The site examined here, on a THIF-type NAD/FAD binding fold domain-containing protein from Lactococcus, posed a problem of mixed chemistry. Its strands, loops and helices presented tyrosine rings and exposed backbone among acidic and basic side chains, so a partner had to cover nonpolar surface while accommodating charge of both signs. All structures and binding outcomes described below came from computational prediction, not from measurement.

Target sequence: MLWGKSLEEISKIKVMIWGCGTVGMAIVDNLAKMGVKNFLLIDSDIVEEKNIIAQSIYQKEDIGLKKVRVIKNYVEMLNIGEFNIEISDNFIKNEKEFKDNYQYYRSDFMVDCADAKNEELDIQFIKFAQQYDGVYLSTGYADDNDYIFKVSNDFDKFENFMRSNWGSSKKKYQLSSNRGVVIDSQLLGSLSARSIINHILGLDKEDRMLEINLLNLTMRNIPIE

Starting binder sequence: MTKEERNARVLEWLRRDVERSGADPELVELWAAIATALANPEASPDEIEALVRAFRRRLNEVR

The two are predicted to dock like this:
Amino acid sequence: MLWGKSLEEISKIKVMIWGCGTVGMAIVDNLAKMGVKNFLLIDSDIVEEKNIIAQSIYQKEDIGLKKVRVIKNYVEMLNIGEFNIEISDNFIKNEKEFKDNYQYYRSDFMVDCADAKNEELDIQFIKFAQQYDGVYLSTGYADDNDYIFKVSNDFDKFENFMRSNWGSSKKKYQLSSNRGVVIDSQLLGSLSARSIINHILGLDKEDRMLEINLLNLTMRNIPIE
Amino acid sequence: MTKEERNARVLEWLRRDVERSGADPELVELWAAIATALANPEASPDEIEALVRAFRRRLNEVR
Repeated sequence: MLWGKSLEEISKIKVMIWGCGTVGMAIVDNLAKMGVKNFLLIDSDIVEEKNIIAQSIYQKEDIGLKKVRVIKNYVEMLNIGEFNIEISDNFIKNEKEFKDNYQYYRSDFMVDCADAKNEELDIQFIKFAQQYDGVYLSTGYADDNDYIFKVSNDFDKFENFMRSNWGSSKKKYQLSSNRGVVIDSQLLGSLSARSIINHILGLDKEDRMLEINLLNLTMRNIPIE
Repeated sequence: MTKEERNARVLEWLRRDVERSGADPELVELWAAIATALANPEASPDEIEALVRAFRRRLNEVR
């Protein structure tokens, strides 16, 4: 791969990051170092002491600051060149608030790393990616396995899959509060960033659900059916 | 944040696409149309969304 031409393609891509917790910040870090220049960072939280050991960017001096501002400053310090980083610290609780704030922010990738709050808001993120022919990526920790979902071709099939999994008593792909340690967030962040870079470069544009078992170190693609 | 401030941020976000395309003439026109529609209190959200979709479609063509 020729870095000059590949870097030009990567530098044009716009990535919206929903959730700047453990996994989301790892994705931002990796993508910025791979040449992504354009970010919209969305998170309403401040840095707390508990965040320090669960991820690799926030430092003790950042406690009390907005996560999105800390990440923006961090990225700008990595590469003094032409980053375009928008931040939003609004708390969004429903479809109307989402539309009021983000409806026209056309992005190439919509990356969903937020804690699942409710089915309709998660579905709204998927529809936003579909609305502008973008790529939806969701990643996080589940009870049995971690996951990375990437969708750009058949959003309707994926939406039906998500509604079935959210609407049943088996919430297989729902986040688990027991799993957010630094080594897991770094792994998911790197794999998610790799998946995004592969998509940008045309190396893999297929819809995929990657299921990851961190205990036995296995990974597999699961059909979106 | 005010509606005017949000609109300005959206327009700057989209302007970066125009710049990176080498100021593609159709993207310039679409960007200006979006700017005009955002400033018009009578423009419908559907009209603005259609312009942004057209902007995305053209961007895909020139990349």

The 63-residue minibinder met the target mainly through its first and third helices. Each trial applied one or more swaps to the binder and was compared with the reference, the best design up to that point, which was initially the starting design.

## Trial 1: p.Trp13Tyr

The swap p.Trp13Tyr was predicted to make the binder bind far worse, and was discarded. From helix 1, the tryptophan had rested against target Lys14, Phe39, Leu40, Glu86 and Tyr105, and had hydrogen-bonded to Lys14 and to the backbone of Arg106. The tyrosine variant could not be placed reliably. A smaller ring probably could not reproduce the indole's combination of broad surface and hydrogen-bond geometry.

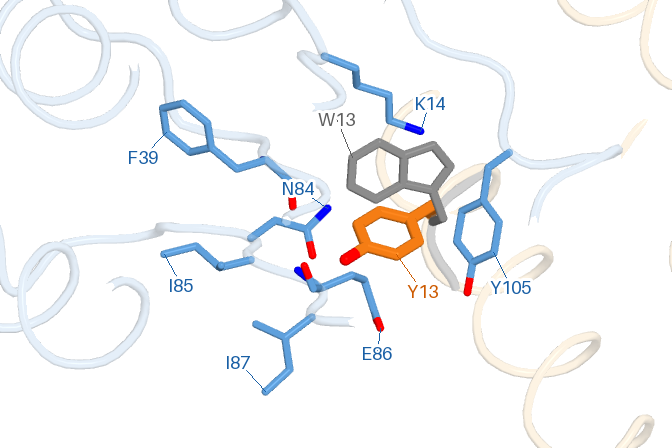
The p.Trp13Tyr variant laid onto the earlier pose near target Lys14, Phe39, Glu86 and Tyr105, with the old side chain gray, the new one orange and target residues blue. In every panel, a dashed line is a polar contact in that particular model; some don't hold up in repeat predictions, and the text doesn't count them.

## Trial 2: p.Ile48Trp

The modelled interface after p.Ile48Trp was far less stable, and the swap was dropped. Binder Ile48, in helix 3, had lain against target Tyr104. With tryptophan there, no dependable binding arrangement emerged, suggesting that the space beside this ring suited a compact aliphatic group better than a bulky indole.

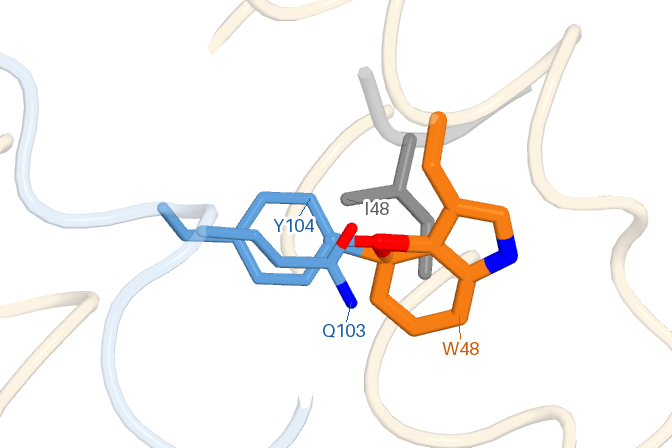
Close-up of p.Ile48Trp with target Gln103 and Tyr104.

## Trial 3: p.Arg9Leu/p.Leu38Ile

With p.Arg9Leu/p.Leu38Ile, the predicted complex seemed more loosely bound, and neither swap was kept. In helix 1, Arg9 had only grazed target Glu86, Ile87 and Tyr105, whereas leucine settled against Glu86. In helix 2, isoleucine preserved the contact of Leu38 with target Tyr104. Binder Trp13 and Arg20 gained interactions, but binder Arg53 and Arg63 lost hydrogen bonds to the target backbone. Removing a positive charge near Glu86 may have been costly, although the two swaps could not be separated.

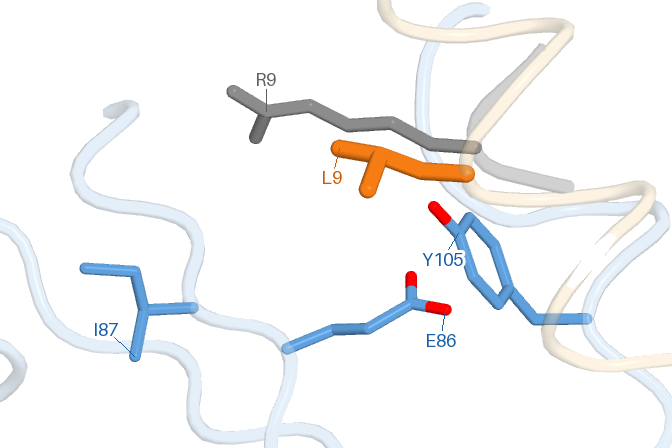
Close-up of p.Arg9Leu with target Glu86, Ile87 and Tyr105.

## Trial 4: p.Arg6Trp

The swap p.Arg6Trp was computed to weaken binding greatly, and was rejected. Arg6, early in binder helix 1, had donated a hydrogen bond to the backbone of target Asp100. The tryptophan variant found no trustworthy position on the target. A rigid ring presumably could not replace a long, flexible donor at this polar spot.

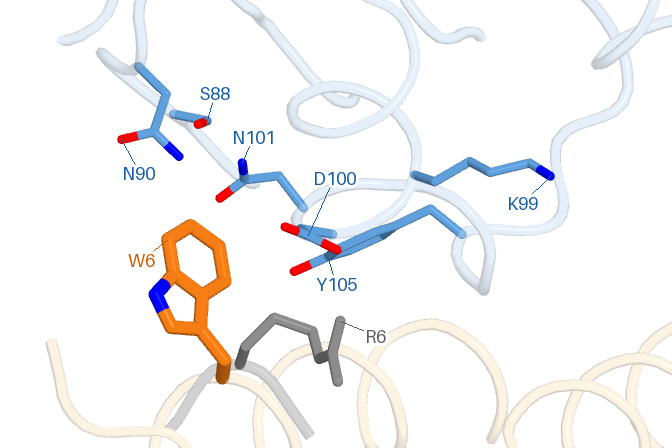
Close-up of p.Arg6Trp with target Lys99, Asp100, Asn101 and Tyr105.

## Trial 5: p.Arg56Tyr

After p.Arg56Tyr, the predicted interface was much less stable, and the reference stood. Arg56, in binder helix 3, had leaned on target Arg106 and Tyr132, formed a salt bridge with Asp108 and hydrogen-bonded to the backbone of Tyr132 and Asp133, despite the like charge of Arg106. The variant's placement was too uncertain to assign contacts. A stiff aromatic ring may have fitted poorly among these charged groups.

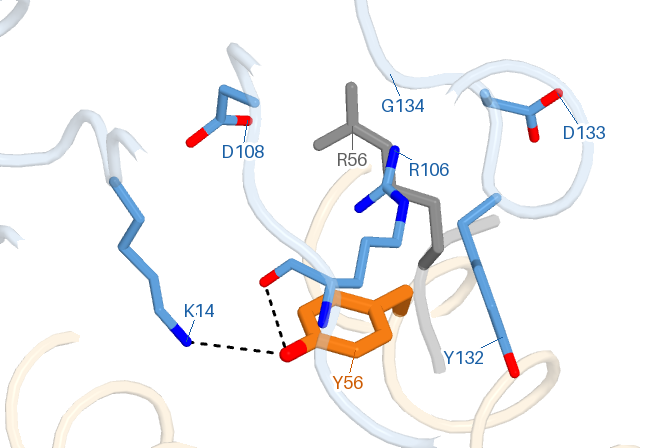
Close-up of p.Arg56Tyr with target Arg106, Asp108, Tyr132 and Asp133.

## Trial 6: p.Arg56Glu

With p.Arg56Glu, the complex seemed more loosely bound in the model, and the swap was not retained. Glutamate still touched target Arg106 and Tyr132, but lacked the arginine's salt bridge and backbone hydrogen bonds, and lay close to the like-charged target Asp133. Reversing the charge apparently exchanged one repulsion for another.

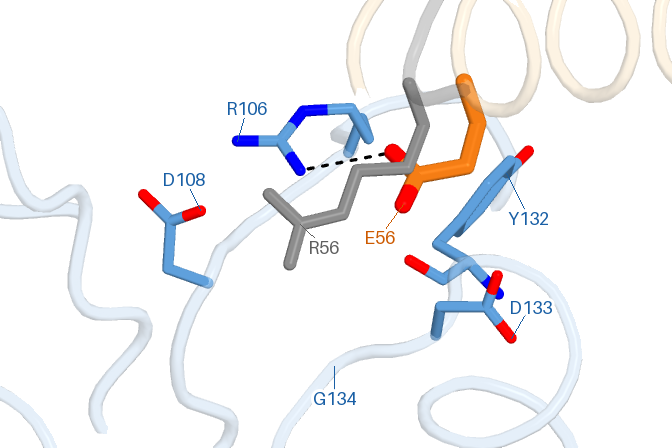
Close-up of p.Arg56Glu with target Arg106, Asp108, Tyr132 and Asp133.

## Trial 7: p.Arg20Glu

The swap p.Arg20Glu was predicted to make the binder bind far better, and this variant became the reference. Both the old and the new side chain, in helix 1, lay against target Lys12. Elsewhere, binder Arg6 gained contact with target Tyr104, while binder Arg53 lost its hydrogen bond to the backbone of target Gln131. No salt bridge appeared at Glu20, and the contacts alone did not explain so large a gain. Removal of a positive charge beside the lysine was a plausible cause.

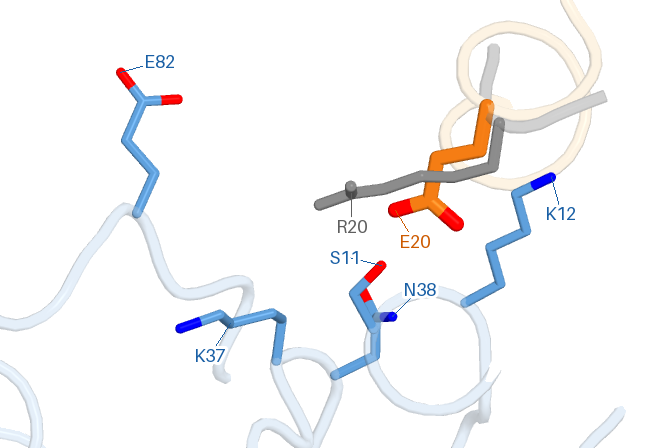
Close-up of p.Arg20Glu with target Ser11, Lys12, Lys37 and Glu82.

## Trial 8: p.Pro45Asp

The computed interface after p.Pro45Asp was about as stable as before, so the reference was unchanged. Binder Pro45, in helix 3, had only brushed target Gln103 and Tyr104, whereas aspartate hydrogen-bonded to Tyr104. At the margin of an interface, such a bond may merely replace one made with water, which could explain the lack of benefit.

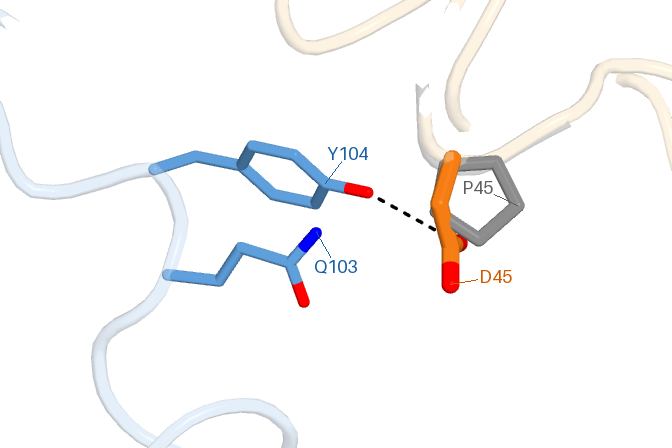
Close-up of p.Pro45Asp with target Gln103 and Tyr104.

## Trial 9: p.Arg9Phe

With p.Arg9Phe, the modelled complex seemed far more loosely bound, and the swap was discarded. In this reference, binder Arg9 hydrogen-bonded to the backbone of target Ile87. Phenylalanine, which has no side-chain donor, made only glancing contact with target Glu86 and Tyr105, and binder Arg6 lost touch with target Tyr104. Consistent with the leucine of trial 3, this suggested that the strand's edge preferred a polar, basic partner to a hydrophobic one.

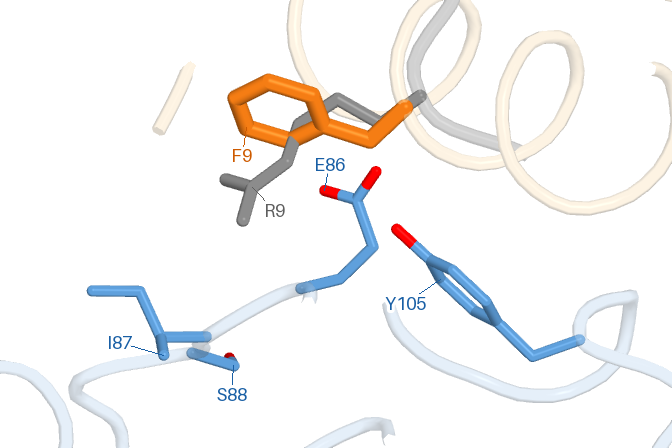
Close-up of p.Arg9Phe with target Glu86, Ile87, Ser88 and Tyr105.

## Trial 10: p.Arg56Tyr

Applied to the reference carrying Glu20, p.Arg56Tyr was predicted to make binding far worse, and was dropped. Tyrosine stayed against target Arg106 and Tyr132 and hydrogen-bonded to the Arg106 backbone, but the arginine's links to Asp108 and the Tyr132 backbone disappeared. Binder Arg53 regained its bond to target Gln131, while binder Asp17 lost its salt bridge with target Arg106. The agreement with trial 5 pointed to a poor fit of the ring, although the contacts did not establish why.

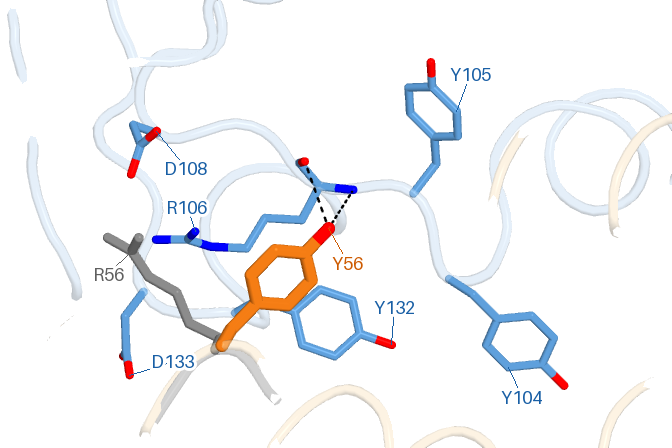
Close-up of p.Arg56Tyr with target Arg106, Asp108 and Tyr132.

## Trial 11: p.Ile48Arg

The interface after p.Ile48Arg was expected to be far less stable, and the swap was rejected. Unlike the isoleucine, which rested on target Tyr104, arginine held no lasting contact with the target. Binder Arg6, Asp17 and Arg53 also lost their close contact with target Tyr104, Lys14 and Tyr132, respectively. Together with the tryptophan result, this implied that a modest hydrophobic side chain here helped seat the whole binder.

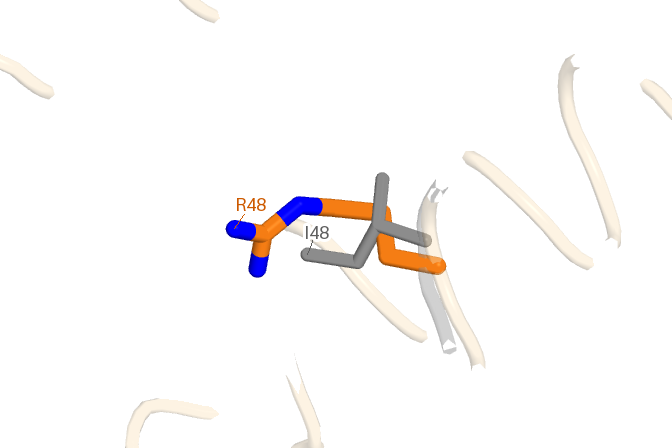
Close-up of p.Ile48Arg with the old binder laid onto the new pose and no target residue near enough to be drawn.

## Trial 12: p.Glu49Leu

With p.Glu49Leu, the predicted complex seemed more tightly bound, and the variant became the reference. Binder Glu49, in helix 3, had hydrogen-bonded to target Gln131 in the starting design, but by this stage it only skimmed Gln103, Tyr104, Gln131 and Tyr132. Leucine nestled against Tyr104 and Gln131. The gain probably came from replacing an underused charge with nonpolar surface beside the aromatic ring.

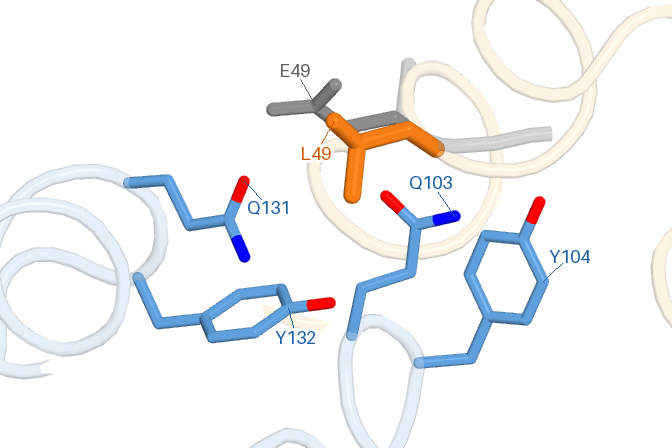
Close-up of p.Glu49Leu with target Gln103, Tyr104, Gln131 and Tyr132.

## Trial 13: p.Leu14Arg/p.Arg53Leu

The pair p.Leu14Arg/p.Arg53Leu was computed to make the binder bind far worse, and neither swap was kept. Binder Leu14, in helix 1, had lightly touched target Lys14, Tyr104 and Arg106, while binder Arg53, in helix 3, had lain against target Tyr132. The variant gave no reliable bound structure. A new positive charge near the target's lysine and arginine could have been responsible, but so could the change beside Tyr132.

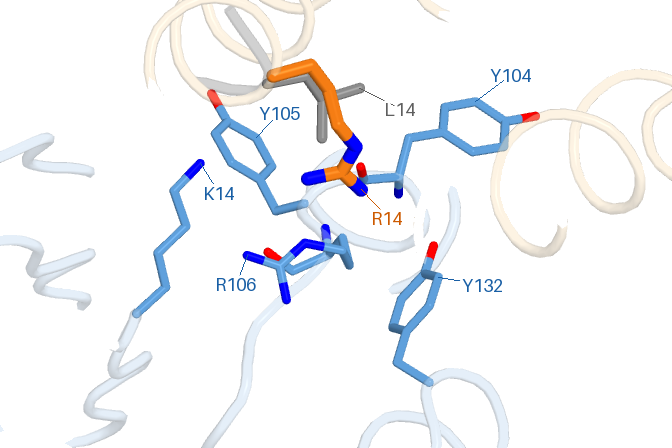
Close-up of p.Leu14Arg near target Lys14, Tyr104 and Arg106, with the variant laid onto the earlier pose.

## Trial 14: p.Glu20Gln/p.Arg56Ser

The modelled interface after p.Glu20Gln/p.Arg56Ser was more stable, and both swaps entered the reference. Gln20 kept the contact with target Lys12 and added a hydrogen bond to the backbone of target Ser11. Arg56, which no longer bridged to target Asp108, had remained near the like-charged target Arg106. Serine gave up the bond to the target's Tyr132 backbone, but still touched Arg106 and Tyr132 and hydrogen-bonded to Arg106. Binder Asn60 also gained a bond to Arg106, while binder Asp17 lost its salt bridge to it and binder Trp13 lost contact with target Asn38. Relief of repulsion and the new hydrogen bonds may each have helped, but neither swap could be credited alone.

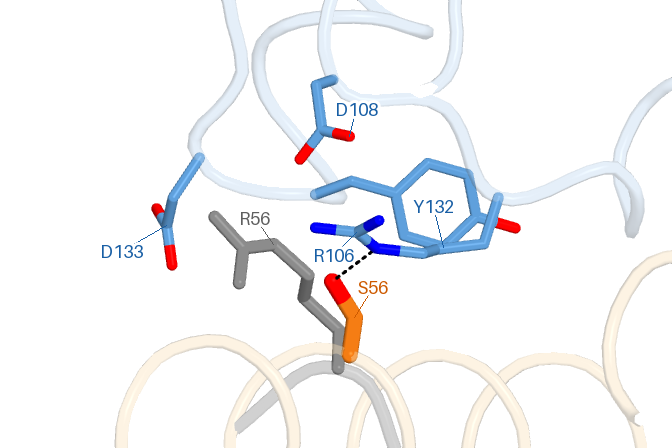
Close-up of p.Arg56Ser with target Arg106, Asp108, Tyr132 and Asp133.

## Trial 15: p.Val52Gln

With p.Val52Gln, the computed complex seemed far more loosely bound, and the swap was discarded. Binder Val52, in helix 3, had sat against target Tyr104 and Tyr132. The variant docked differently, with glutamine hydrogen-bonding to the backbone of target Glu61 and Ile63 and touching Gly64 and Leu65. A longer, polar side chain presumably disrupted the hydrophobic contact with the tyrosines.

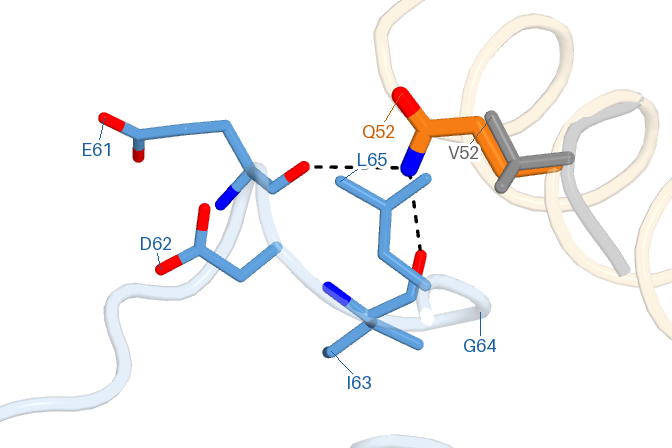
Close-up of p.Val52Gln near target Glu61, Ile63, Gly64 and Leu65, with the old binder laid onto the new pose.

## Trial 16: p.Arg16Lys/p.Pro45Val

The pair p.Arg16Lys/p.Pro45Val was predicted to make binding far worse, and was not adopted. In helix 1, Arg16 had rested against target Asn84, which lysine scarcely reached. In this reference, the backbone of binder Pro45 hydrogen-bonded to target Tyr104, whereas valine only grazed that region. Binder Val52 lost contact with target Tyr104, and binder Asn60 lost its bond to target Arg106, although binder Trp13 and Asp17 gained interactions. Helix 3 may have shifted, but the loss could not be assigned to either swap.

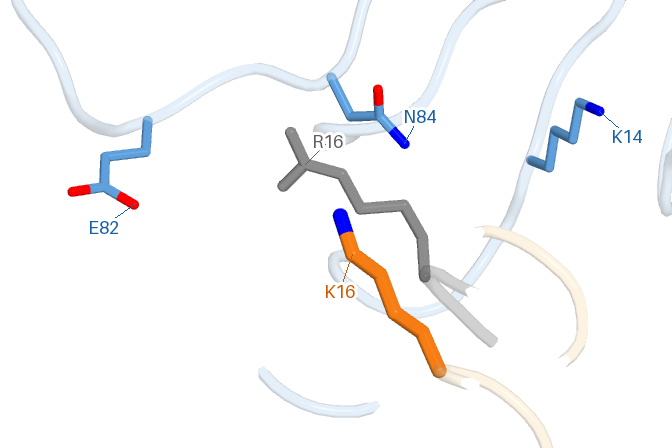
Close-up of p.Arg16Lys with target Lys14, Glu82 and Asn84.

## The resulting design

The best design was that of trial 14, which differed from the start by p.Arg20Gln/p.Glu49Leu/p.Arg56Ser. It was predicted to bind far better than the starting design, through a confidently modelled interface.

Final binder sequence: MTKEERNARVLEWLRRDVEQSGADPELVELWAAIATALANPEASPDEILALVRAFSRRLNEVR

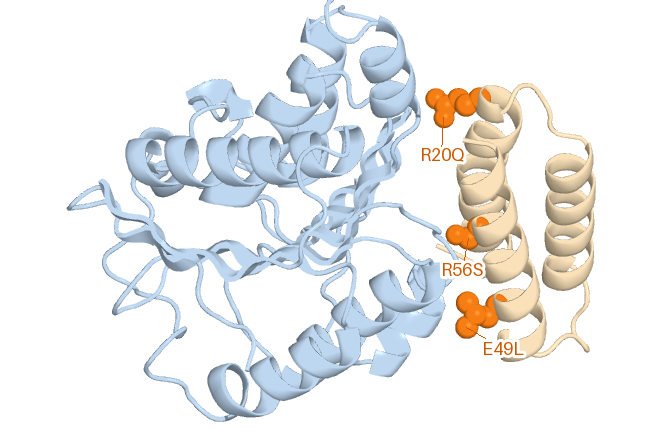
The whole final complex, with the target pale blue, the binder pale orange and side chains that differ from the start as orange spheres.

The predictions favored a binder anchored in two places. Helix 1 supplied Trp13 against target Lys14, Phe39, Leu40, Glu86 and Tyr105, supported by binder Asp17 pairing with target Lys14. Helix 3 supplied compact aliphatic side chains, Ile48, Leu49 and Val52, around target Tyr104, with Val52 also reaching Tyr132. Tyrosine at binder position 13, tryptophan or arginine at 48 and glutamine at 52 were all strongly disfavored.

Around these anchors, the predictions favored polar groups matched to the local charge. Arginine was preferred to aromatic rings at binder positions 6 and 9, where it reached the backbone of target Asp100 and Ile87 and, from position 9, paired with Glu86. Beside target Lys12, position 20 did better with an acid or amide than with arginine. Beside target Arg106, the best design carried a small, neutral serine at position 56, though this was tested only together with Gln20, while tyrosine and glutamate were residues to avoid there.